# A Nanobody on a Helical Surface of COX Assembly Mitochondrial Protein: A Worked Example

How does a binder grip a helical surface where greasy leucine, valine and alanine side chains lie among histidine, serine, glutamine and arginine? The greasy part rewards side chains that shed water, while the polar part asks for hydrogen bonds and matched charge. A nanobody must meet both demands with a few loops and some of its framework.

The target is COX assembly mitochondrial protein, from Pentapetalae. Every structure here is a model, and each reported gain, loss or absence of change is likewise a calculation, not a measurement. Residues are numbered sequentially along each chain.

Target sequence: MDARGCERLHRALIECHRRVPSDLARASACRHLNSALAQCLVSEVCPDESEAVRSLCASGGTDLKRSQCRQAQLDLSVCLASHQRD

Starting nanobody sequence: QVQLVESGGGLVQAGGSLRLSCAASGSISDMLHSGWYRQAPGKQRELVAVILDGTNTVYADSVEGRSTISSDNAKNTVYLQLSSLKPEDTAVYYCNALAPDVDLTPLLANYWGQGTQVTVSS

The predicted pose of the binder on its target:
């Protein structure tokens, strides 16, 4: 189900690349779609870690909450760096 | 595909500084995750510093306060400035980046450089 949610963004990115003929122009013109697809894929490949970041980093506050957010970001980073293709 | 090339490693005295560079063949601004890991002989590869979502910097506790990660999108380069170096920082430092692939299946492609040696003498 999550893969199907990202597929619409993937198709939109492919269409953006088709409409913008140069690689340099694509970096600017298609940037929003690239970012949206990438965020969608992160939630697919590291779902628990992505949720922890979303929930723990949503609020400012105490030293404890900032520490939990930093740890969640570290955990997500390690998950992403260890990810291999399906 | 993205290729990553590290540079800036070398031999440095304890207390010294180095700046590591990672030049990417693709746009750094399109990457969700880019940064630096390191591996000392006989140890697991560990996170040093990364940039998440292009803006959020994250540092391992072991380098907090002694390192700065930054990027130059015009040069497609990610930098790691290390200061107050200790012998414990001796390791091979690897550049890492995660970017989407525009192929038909939705994929995240995880890229690693070949590494650059940092040796800190006492």
């Amino acid at each position: 189900m999550d893969a199907r949610g990202c597929e619409r963004l993937h198709r939109a990115l492919i269409e953006c690349h088709r409409r913008v003929p140069s690689d340099l122009a694509r970096a600017s013109a298609c940037r929003h779609l690239n970012s949206a697809l990438a965020q969608c894929l992160v939630s697919e490949v590291c779902p628990d870690e992505s949720e922890a970041v979303r929930s723990l980093c949503a609020s400012g506050g105490t030293d404890l909450k900032r520490s939990q957010c930093r740890q969640a970001q570290l955990d997500l980073s390690v998950c992403l760096a260890s990810h291999q293709r399906d | 595909q993205v290729q990553l090339v590290e540079s800036g490693g070398g031999l440095v005295q304890a207390g010294g500084s180095l700046r590591l560079s990672c030049a990417a063949s693709g746009s750094i601004s399109d990457m969700l995750h880019s940064g630096w890991y390191r591996q000392a002989p006989g140890k697991q590869r560990e996170l040093v510093a990364v940039i998440l979502d292009g803006t959020n910097t994250v540092y391992a506790d072991s380098v907090e306060g002694r390192s700065t990660i930054s990027s130059d999108n015009a040069k497609n380069t990610v930098y790691l400035q290390l200061s107050s170096l200790k012998p414990e920082d001796t390791a091979v430092y690897y550049c890492n980046a995660l970017a989407p692939d525009v192929d038909l299946t939705p994929l995240l492609a995880n890229y690693w450089g070949q590494g650059t040696q940092v040796t800190v003498s006492s």

In the starting model, the third binder loop (CDR3) covers much of the greasy surface: Leu98 meets target Leu80, Pro100 meets Ala38, Val102 meets Leu13, and Leu108 meets Leu41 and Val42. Leu32 in CDR1 also touches Ala38. In CDR2, Val50 lies against Ser77, while Leu52 and Val58 reach Gln73. Framework residues Asp61 and Glu64 form salt bridges with target Arg70. The side chains of Tyr37 and Asn110 hydrogen-bond to the target backbone, at Ser77 and at Leu80, Ala81 and His83 respectively.

Each candidate below is compared with the baseline, the best design so far.

Candidate 1. L98V + P100L, both in CDR3, is a better predicted binder than the starting design, and both substitutions enter the baseline. Val98 keeps the contact with target Leu80. Pro100 touches only Ala38, whereas Leu100 reaches Asn34, Leu37 and Ala38. Elsewhere, Leu107 gains contacts with His10 and Leu41, while Glu64 loses its salt bridge with Arg70. The larger greasy surface of Leu100 probably suits Leu37 and Ala38, though the pair is not separated here.

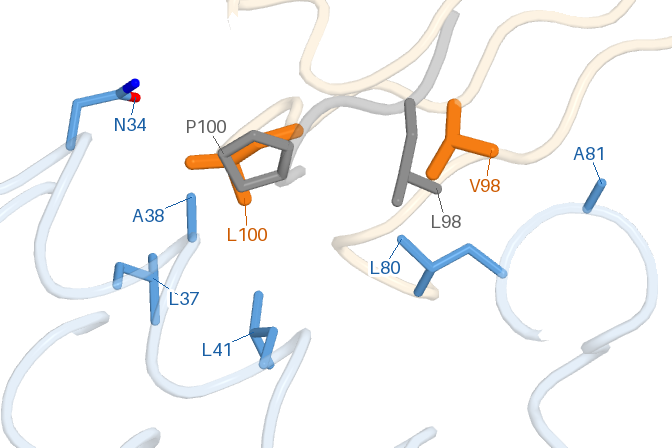
Close-up of L98V and P100L near target residues Leu37, Ala38 and Leu80, with the old side chains in gray, the new ones in orange and the target's residues in blue. These views use one predicted model apiece and draw its polar contacts as dashes; a bond that most other predictions lack is treated as absent in the text.

Candidate 2. L52F + N56S + L108T scores far below the baseline, which stays as it is. In CDR2, Phe52 still touches target Gln73, as Leu52 does, and Ser56 gives up the marginal contact that Asn56 has with the same residue. In CDR3, Thr108 remains against Leu41. Glu64 even regains its salt bridge with Arg70. Threonine is more polar than leucine and may suit Leu41 less well, but the three changes come together and the contacts alone do not account for so large a fall.

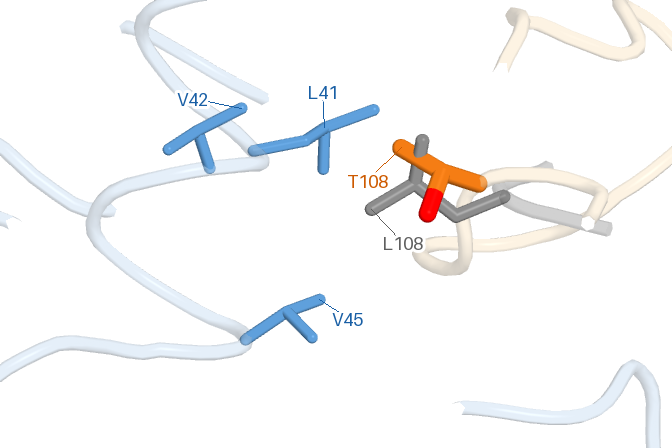
Close-up of L108T, with target residues Leu41, Val42 and Val45.

Candidate 3. T55E leaves predicted binding unchanged, and the baseline is kept. Position 55 lies in CDR2, and neither Thr55 nor Glu55 makes a lasting contact with the target. The substitution adds a negative charge, but with no partner within reach, that charge probably has little to act on.

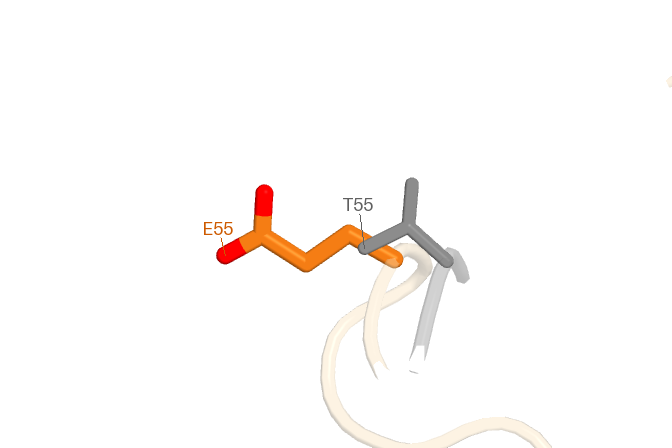
Close-up of T55E, where no target residue is close enough to be drawn.

Candidate 4. P106R has about the same predicted affinity as the baseline, and it is not carried forward. In CDR3, Pro106 rests against target Arg85, a contact that Arg106 does not keep. Arginine is longer and positively charged, as Arg85 is, so like charges may discourage a close approach. The lost contact evidently matters little to the prediction.

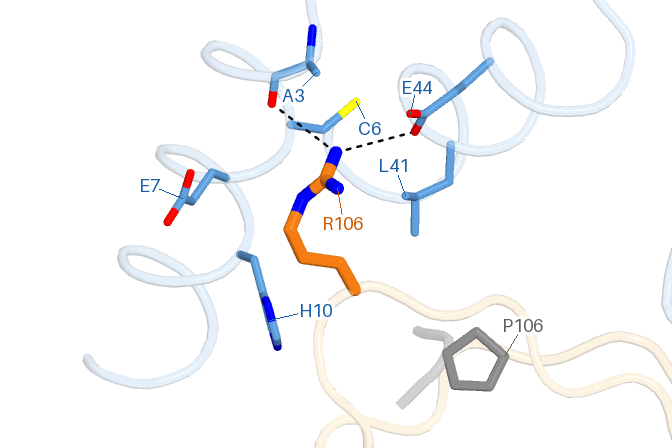
Close-up of P106R, with the old binder laid onto the new pose and target residues including His10, Leu41 and Glu44.

Candidate 5. H33M + L52Y + Y59M is level with the baseline in predicted binding, so the baseline stands. In CDR1, His33 hydrogen-bonds to target Ser77; Met33 loses that bond but touches Leu80 as well as Ser77. In CDR2, Tyr52 replaces Leu52's contact with Gln73 by hydrogen bonds to Ser77 and to the backbone of Gln73 and Ser77. The backbone of Met59 bonds to Arg70, where Tyr59 has only marginal contact. Polar and greasy contacts are exchanged in both directions, which may be why the sum hardly moves.

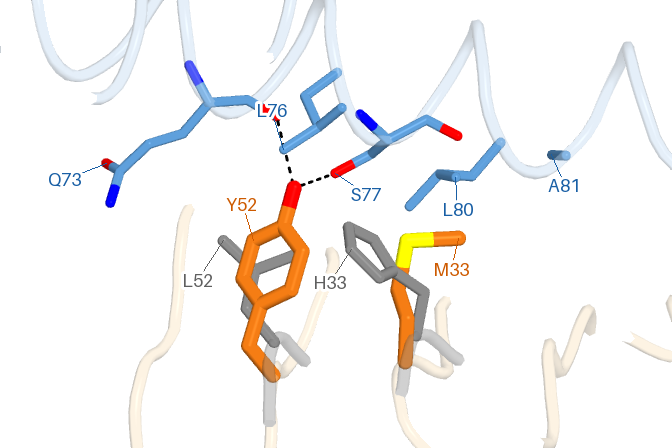
Close-up of H33M and L52Y, with target residues including Gln73, Ser77 and Leu80.

Candidate 6. L32M + V50L is a far poorer predicted binder than the baseline, which is retained. In CDR1, Leu32 touches target Ala38, and Met32 touches both Ala38 and Val42. In CDR2, Leu50 keeps Val50's contact with Ser77. The framework residue Leu47 loses Val78. Both new side chains are longer than the old ones and may fit less easily, but the pair leaves the fault unassigned, and the listed contacts do not explain its size.

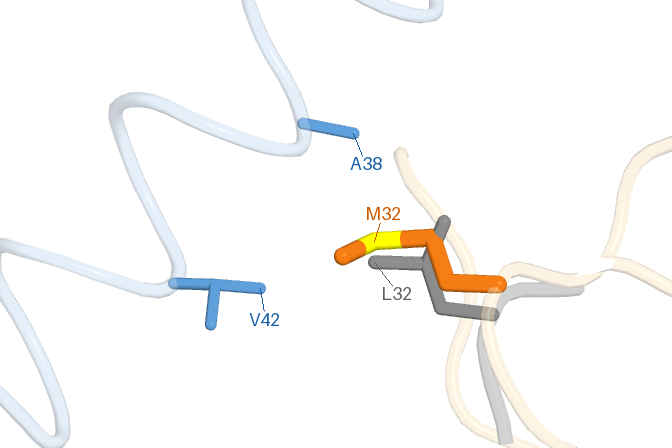
Close-up of L32M beside target residues Ala38 and Val42.

Candidate 7. V58I + L100G scores below the baseline, and neither substitution is kept. In CDR2, Ile58 holds the same three target residues as Val58: Arg70, Gln73 and Leu74. In CDR3, Leu100 covers Asn34, Leu37 and Ala38, but Gly100 only grazes Asn34. Val102 also loses Leu13, and Leu107 loses His10 and Leu41. Glycine has no side chain with which to cover a greasy surface, a likely contributor to the loss, although the two changes are not tested apart.

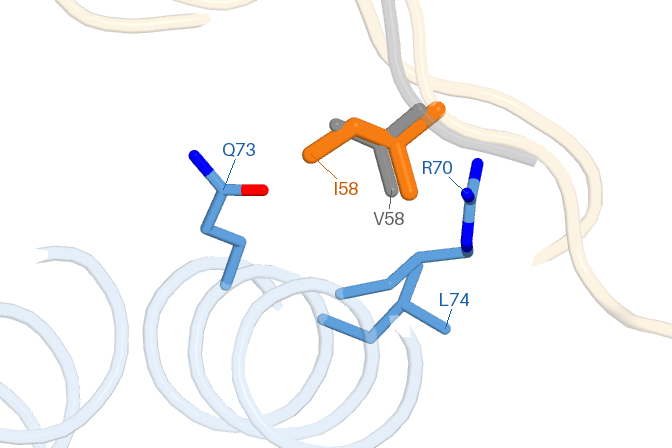
Close-up of V58I, with target residues Arg70, Gln73 and Leu74.

Candidate 8. H33K + L107M leaves predicted affinity where it was, and the baseline does not change. In CDR1, His33 hydrogen-bonds to target Ser77, and the side chain of Lys33 bonds to that residue's backbone instead. In CDR3, Met107 keeps Leu107's contacts with His10 and Leu41 and adds Leu37, while the backbone of Val102 loses its bond to His10. Each replacement preserves the broad character of the original, polar at 33 and greasy at 107, which probably explains the even result.

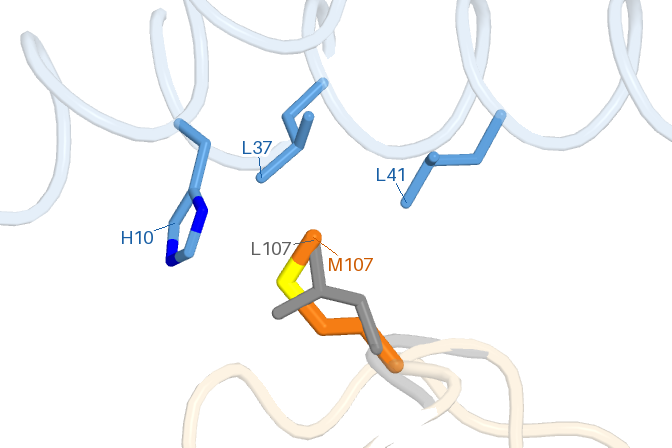
Close-up of L107M, with target residues His10, Leu37 and Leu41.

Candidate 9. L32A, a single change in CDR1, gives predicted binding about equal to the baseline's, and Leu32 stays. Leu32 rests on target Ala38; the smaller Ala32 makes only slight contact with Ala38 and Val42. Leu47, Val58 and Leu100 each lose a contact, with Val78, Arg70 and Ala38 respectively. In return, Asp53 hydrogen-bonds to Gln39, and Glu64 forms a salt bridge with Arg70. The new polar contacts may offset the greasy ones given up.

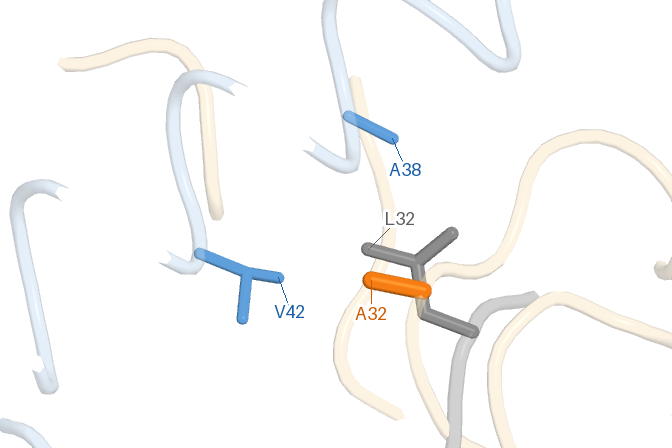
Close-up of L32A beside target residues Ala38 and Val42.

Candidate 10. N96W + V98F + L107T, all in CDR3, sees predicted affinity fall far below the baseline, which is unaltered. In the baseline, Asn96 touches target Ala81, Val98 touches Leu80, and Leu107 touches His10 and Leu41. For the variant, the model settles on no reliable placement, so there are no new contacts to compare. The substitutions bring two bulky aromatic rings and swap a greasy side chain for a more polar one; any of these could be harmful, and nothing here shows which.

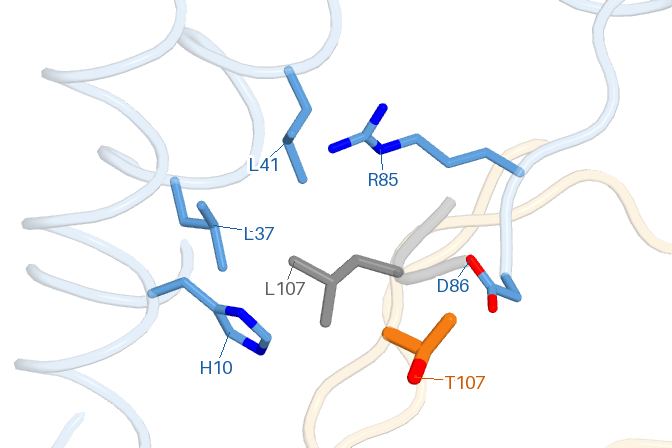
Close-up of L107T, with target residues including His10, Leu37 and Leu41.

Candidate 11. V58L + D103Y + A109N is a better predicted binder than the baseline, and all three substitutions are carried forward. In CDR2, Leu58 keeps Val58's contacts with target Arg70, Gln73 and Leu74. In CDR3, Asp103 has no lasting contact, but Tyr103 lies against Ile14 and His17 and hydrogen-bonds to His17. Position 109 is without steady contact before and after. Glu64 regains its salt bridge with Arg70, while Leu100 loses Asn34. Tyrosine offers both an aromatic ring and a polar hydroxyl, a plausible source of the gain, though no single change can be credited.

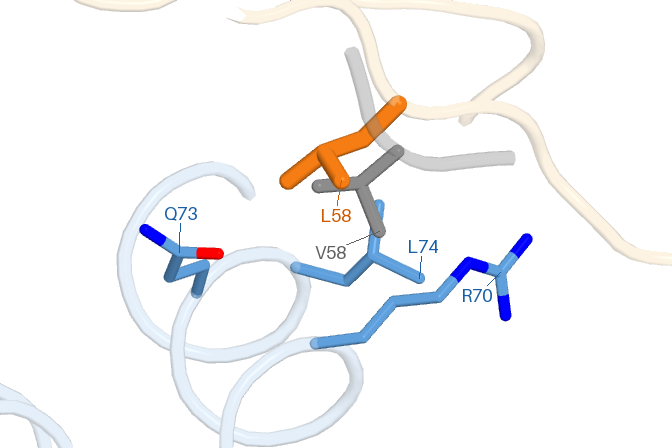
Close-up of V58L, with target residues Arg70, Gln73 and Leu74.

Candidate 12. L100S + P106T, both in CDR3, is a poorer predicted binder than the baseline, so Leu100 and Pro106 remain. Leu100 lies against target Leu37 and Ala38; Ser100 has only light contact with Asn34, Ala38 and Leu41. Thr106 gains His10 in place of a marginal touch on Arg85. His33 loses its hydrogen bond to Ser77, and Val102 loses its backbone bond to His10. Serine is small and polar, so it probably covers this greasy patch poorly, as glycine may in candidate 7, but here too a second change is present.

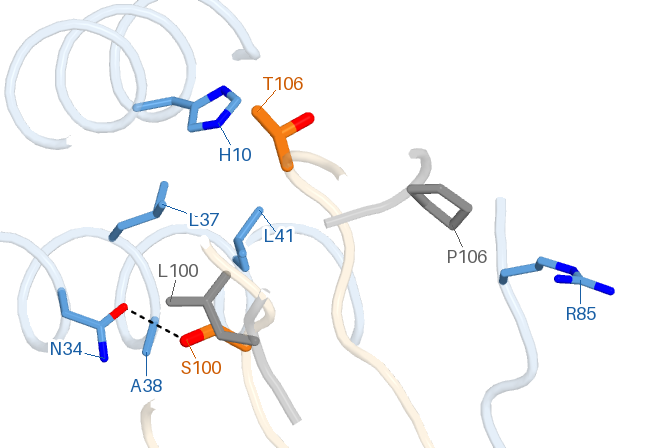
Close-up of L100S and P106T, with target residues including His10, Leu37 and Ala38.

Candidate 13. L32F + L58M has lower predicted affinity than the baseline, and neither change is adopted. In CDR1, Leu32 touches target Ala38 alone, while Phe32 touches Ala38, Val42 and Leu80. In CDR2, Met58 keeps Leu58's contacts with Gln73 and Leu74 but loses Arg70. His33 also loses its hydrogen bond to Ser77. The larger aromatic ring at 32 may disturb its surroundings even as it reaches more residues, but the pair does not show which substitution is at fault.

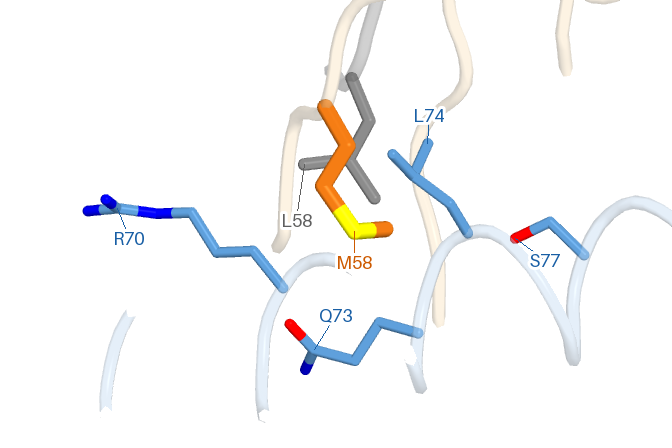
Close-up of L58M, with target residues including Arg70, Gln73 and Leu74.

Candidate 14. L108N, a single CDR3 substitution, scores far below the baseline, which keeps Leu108. That leucine rests against target Leu41. With Asn108 the model gives no dependable pose, so its new contacts cannot be read. Asparagine is similar in size to leucine but strongly polar, and its poor match to a greasy neighbor is the likely reason for the fall. The threonine in candidate 2 fits the same view, though it arrives with other changes.

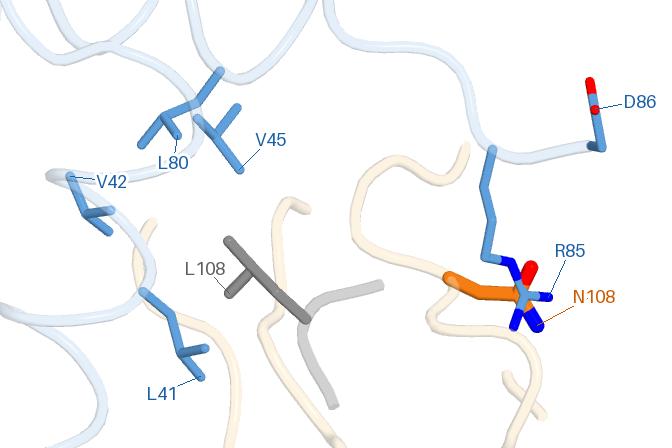
Close-up of L108N, with the variant laid onto the earlier design's pose and target residues including Leu41, Val42 and Val45.

Candidate 15. L52I, a single substitution in CDR2, improves predicted binding, and Ile52 joins the baseline. Leu52 rests on target Gln73, whereas Ile52 only skims Gln73 and Ser77. Elsewhere, His33 gains Leu76 and Val102 gains His10, while Leu58 loses Arg70. Leucine and isoleucine are equally greasy and differ only in shape, so the gain may come from a better fit, but the contacts do not settle the matter.

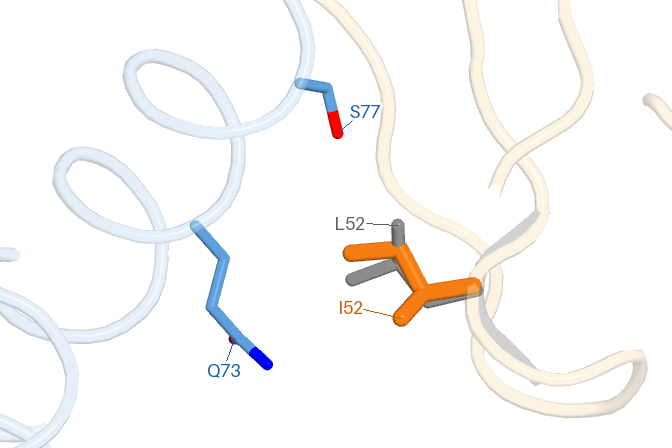
Close-up of L52I, with target residues Gln73 and Ser77.

Candidate 16. D30N + N56E matches the baseline in predicted affinity, and the baseline is left alone. In CDR1, Asp30 barely meets target Asn34, while Asn30 hydrogen-bonds to it. In CDR2, Asn56 has only a slight contact with Gln73, and Glu56 forms a hydrogen bond there. Leu100 also gains Leu41. Polar side chains can hydrogen-bond to water when unbound, so these new bonds may bring little net benefit.

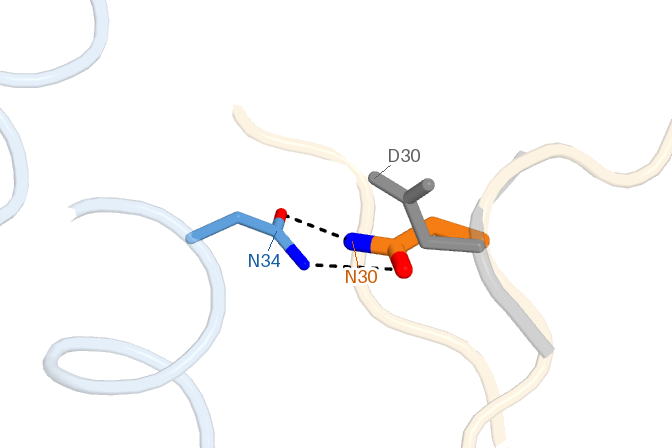
Close-up of D30N beside target residue Asn34.

Candidate 17. D53K + N56P, both in CDR2, is a far poorer predicted binder than the baseline, which continues unchanged. Neither Asp53 nor Lys53 makes a steady contact with the target. Asn56 lightly touches target Gln73, and the backbone of Pro56 hydrogen-bonds to it. Thr55 also gains a bond to Gln73, while His33 loses Leu76 and Leu47 loses Val78. The substitutions reverse a charge and introduce a rigid proline, but the contacts do not explain the large drop or divide it between them.

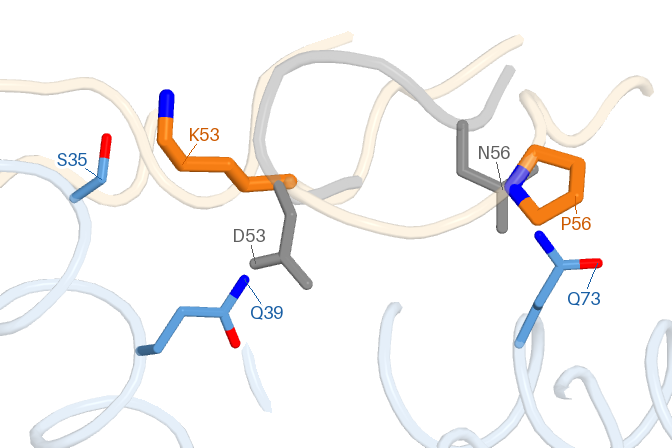
Close-up of D53K and N56P, with the old binder laid onto the new pose and target residues Ser35, Gln39 and Gln73.

Candidate 18. N56E + L104S + N110S leaves predicted binding unchanged, and none of the three is carried forward. In CDR2, Glu56 again hydrogen-bonds to target Gln73. In CDR3, position 104 has no steady contact with either side chain. Asn110 bonds to the backbone of Leu80 and Ala81; Ser110 keeps only the bond to Ala81, along with its contact there. Serine is shorter but still polar, which may be enough to preserve most of this position's role.

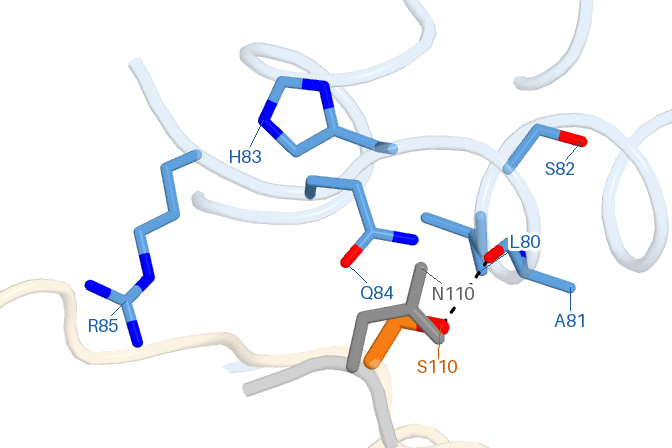
Close-up of N110S, with target residues including Leu80, Ala81 and Ser82.

Candidate 19. P106R, now set in the current baseline, again gives about the same predicted affinity and is not adopted. Pro106 makes no steady contact in this baseline. The side chain of Arg106 hydrogen-bonds to the backbone of target Arg85 and Asp86 and also rests against Arg85, and Tyr103 gains His17. Despite these additions the prediction does not move, so contacts at this spot seem to carry little weight.

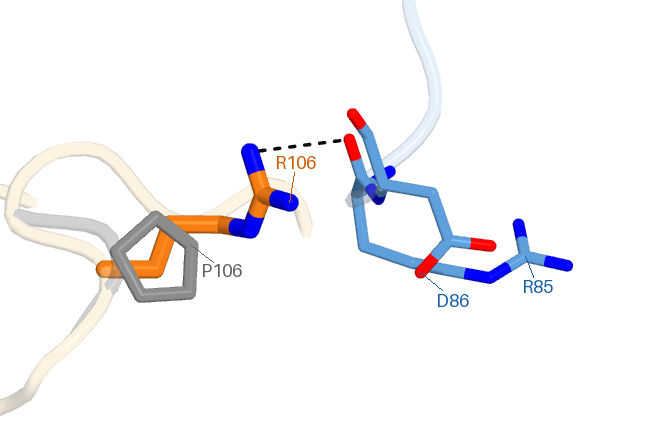
Close-up of P106R, with target residues Arg85 and Asp86.

The overall best is therefore the baseline set by candidate 15. It carries L52I, V58L, L98V, P100L, D103Y and A109N, and it is a far better predicted binder than the starting design.

Final nanobody sequence: QVQLVESGGGLVQAGGSLRLSCAASGSISDMLHSGWYRQAPGKQRELVAVIIDGTNTLYADSVEGRSTISSDNAKNTVYLQLSSLKPEDTAVYYCNAVALDVYLTPLLNNYWGQGTQVTVSS

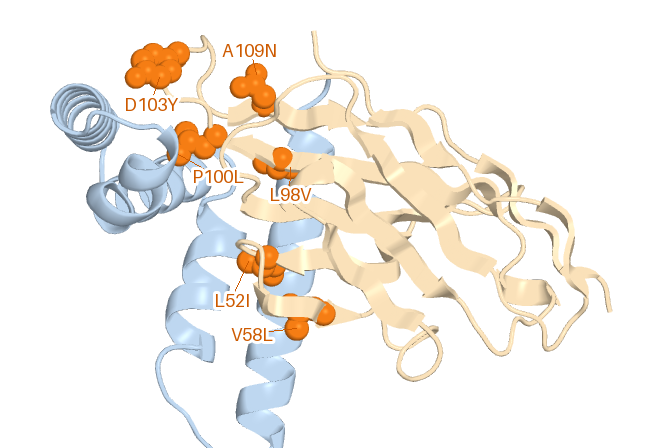
The whole final complex, with the target in pale blue, the binder in pale orange and the side chains that differ from the start shown as orange spheres.

What does this target want from a binder? The predictions favor a greasy CDR3 against the helices. The clearest case is position 108, where leucine meets target Leu41 and Val42 and asparagine alone brings a large predicted loss. Leucine also looks suitable at 100, beside Leu37 and Ala38: glycine and serine there both appear in poorer candidates, though always with another change. At 107, leucine or methionine seems acceptable, while threonine occurs only in a combination that scores far lower. Valine at 98 keeps its contact with Leu80, and tyrosine at 103 adds contact with Ile14 and His17; each arrives in a favorable group, so its own share is unknown.

In CDR2, isoleucine at 52 is favored on its own evidence. Leucine at 58 belongs to a better group, while isoleucine and methionine there belong to poorer ones. In CDR1, position 32 tolerates alanine, but methionine and phenylalanine appear only in weaker combinations, so added reach is no safe route to improvement.

Polar needs are more specific. Acidic side chains at 61 and 64 suit target Arg70, and Tyr37 and Asn110 bond to the target backbone; of these, only 110 is varied, and serine is tolerated there within a group. Positions 55 and 106 offer little: glutamate at 55 and arginine at 106 change nothing in the predictions. Above all, the predictions advise against polar replacements in the greasy center of CDR3, and against judging a substitution by the number of contacts it gains.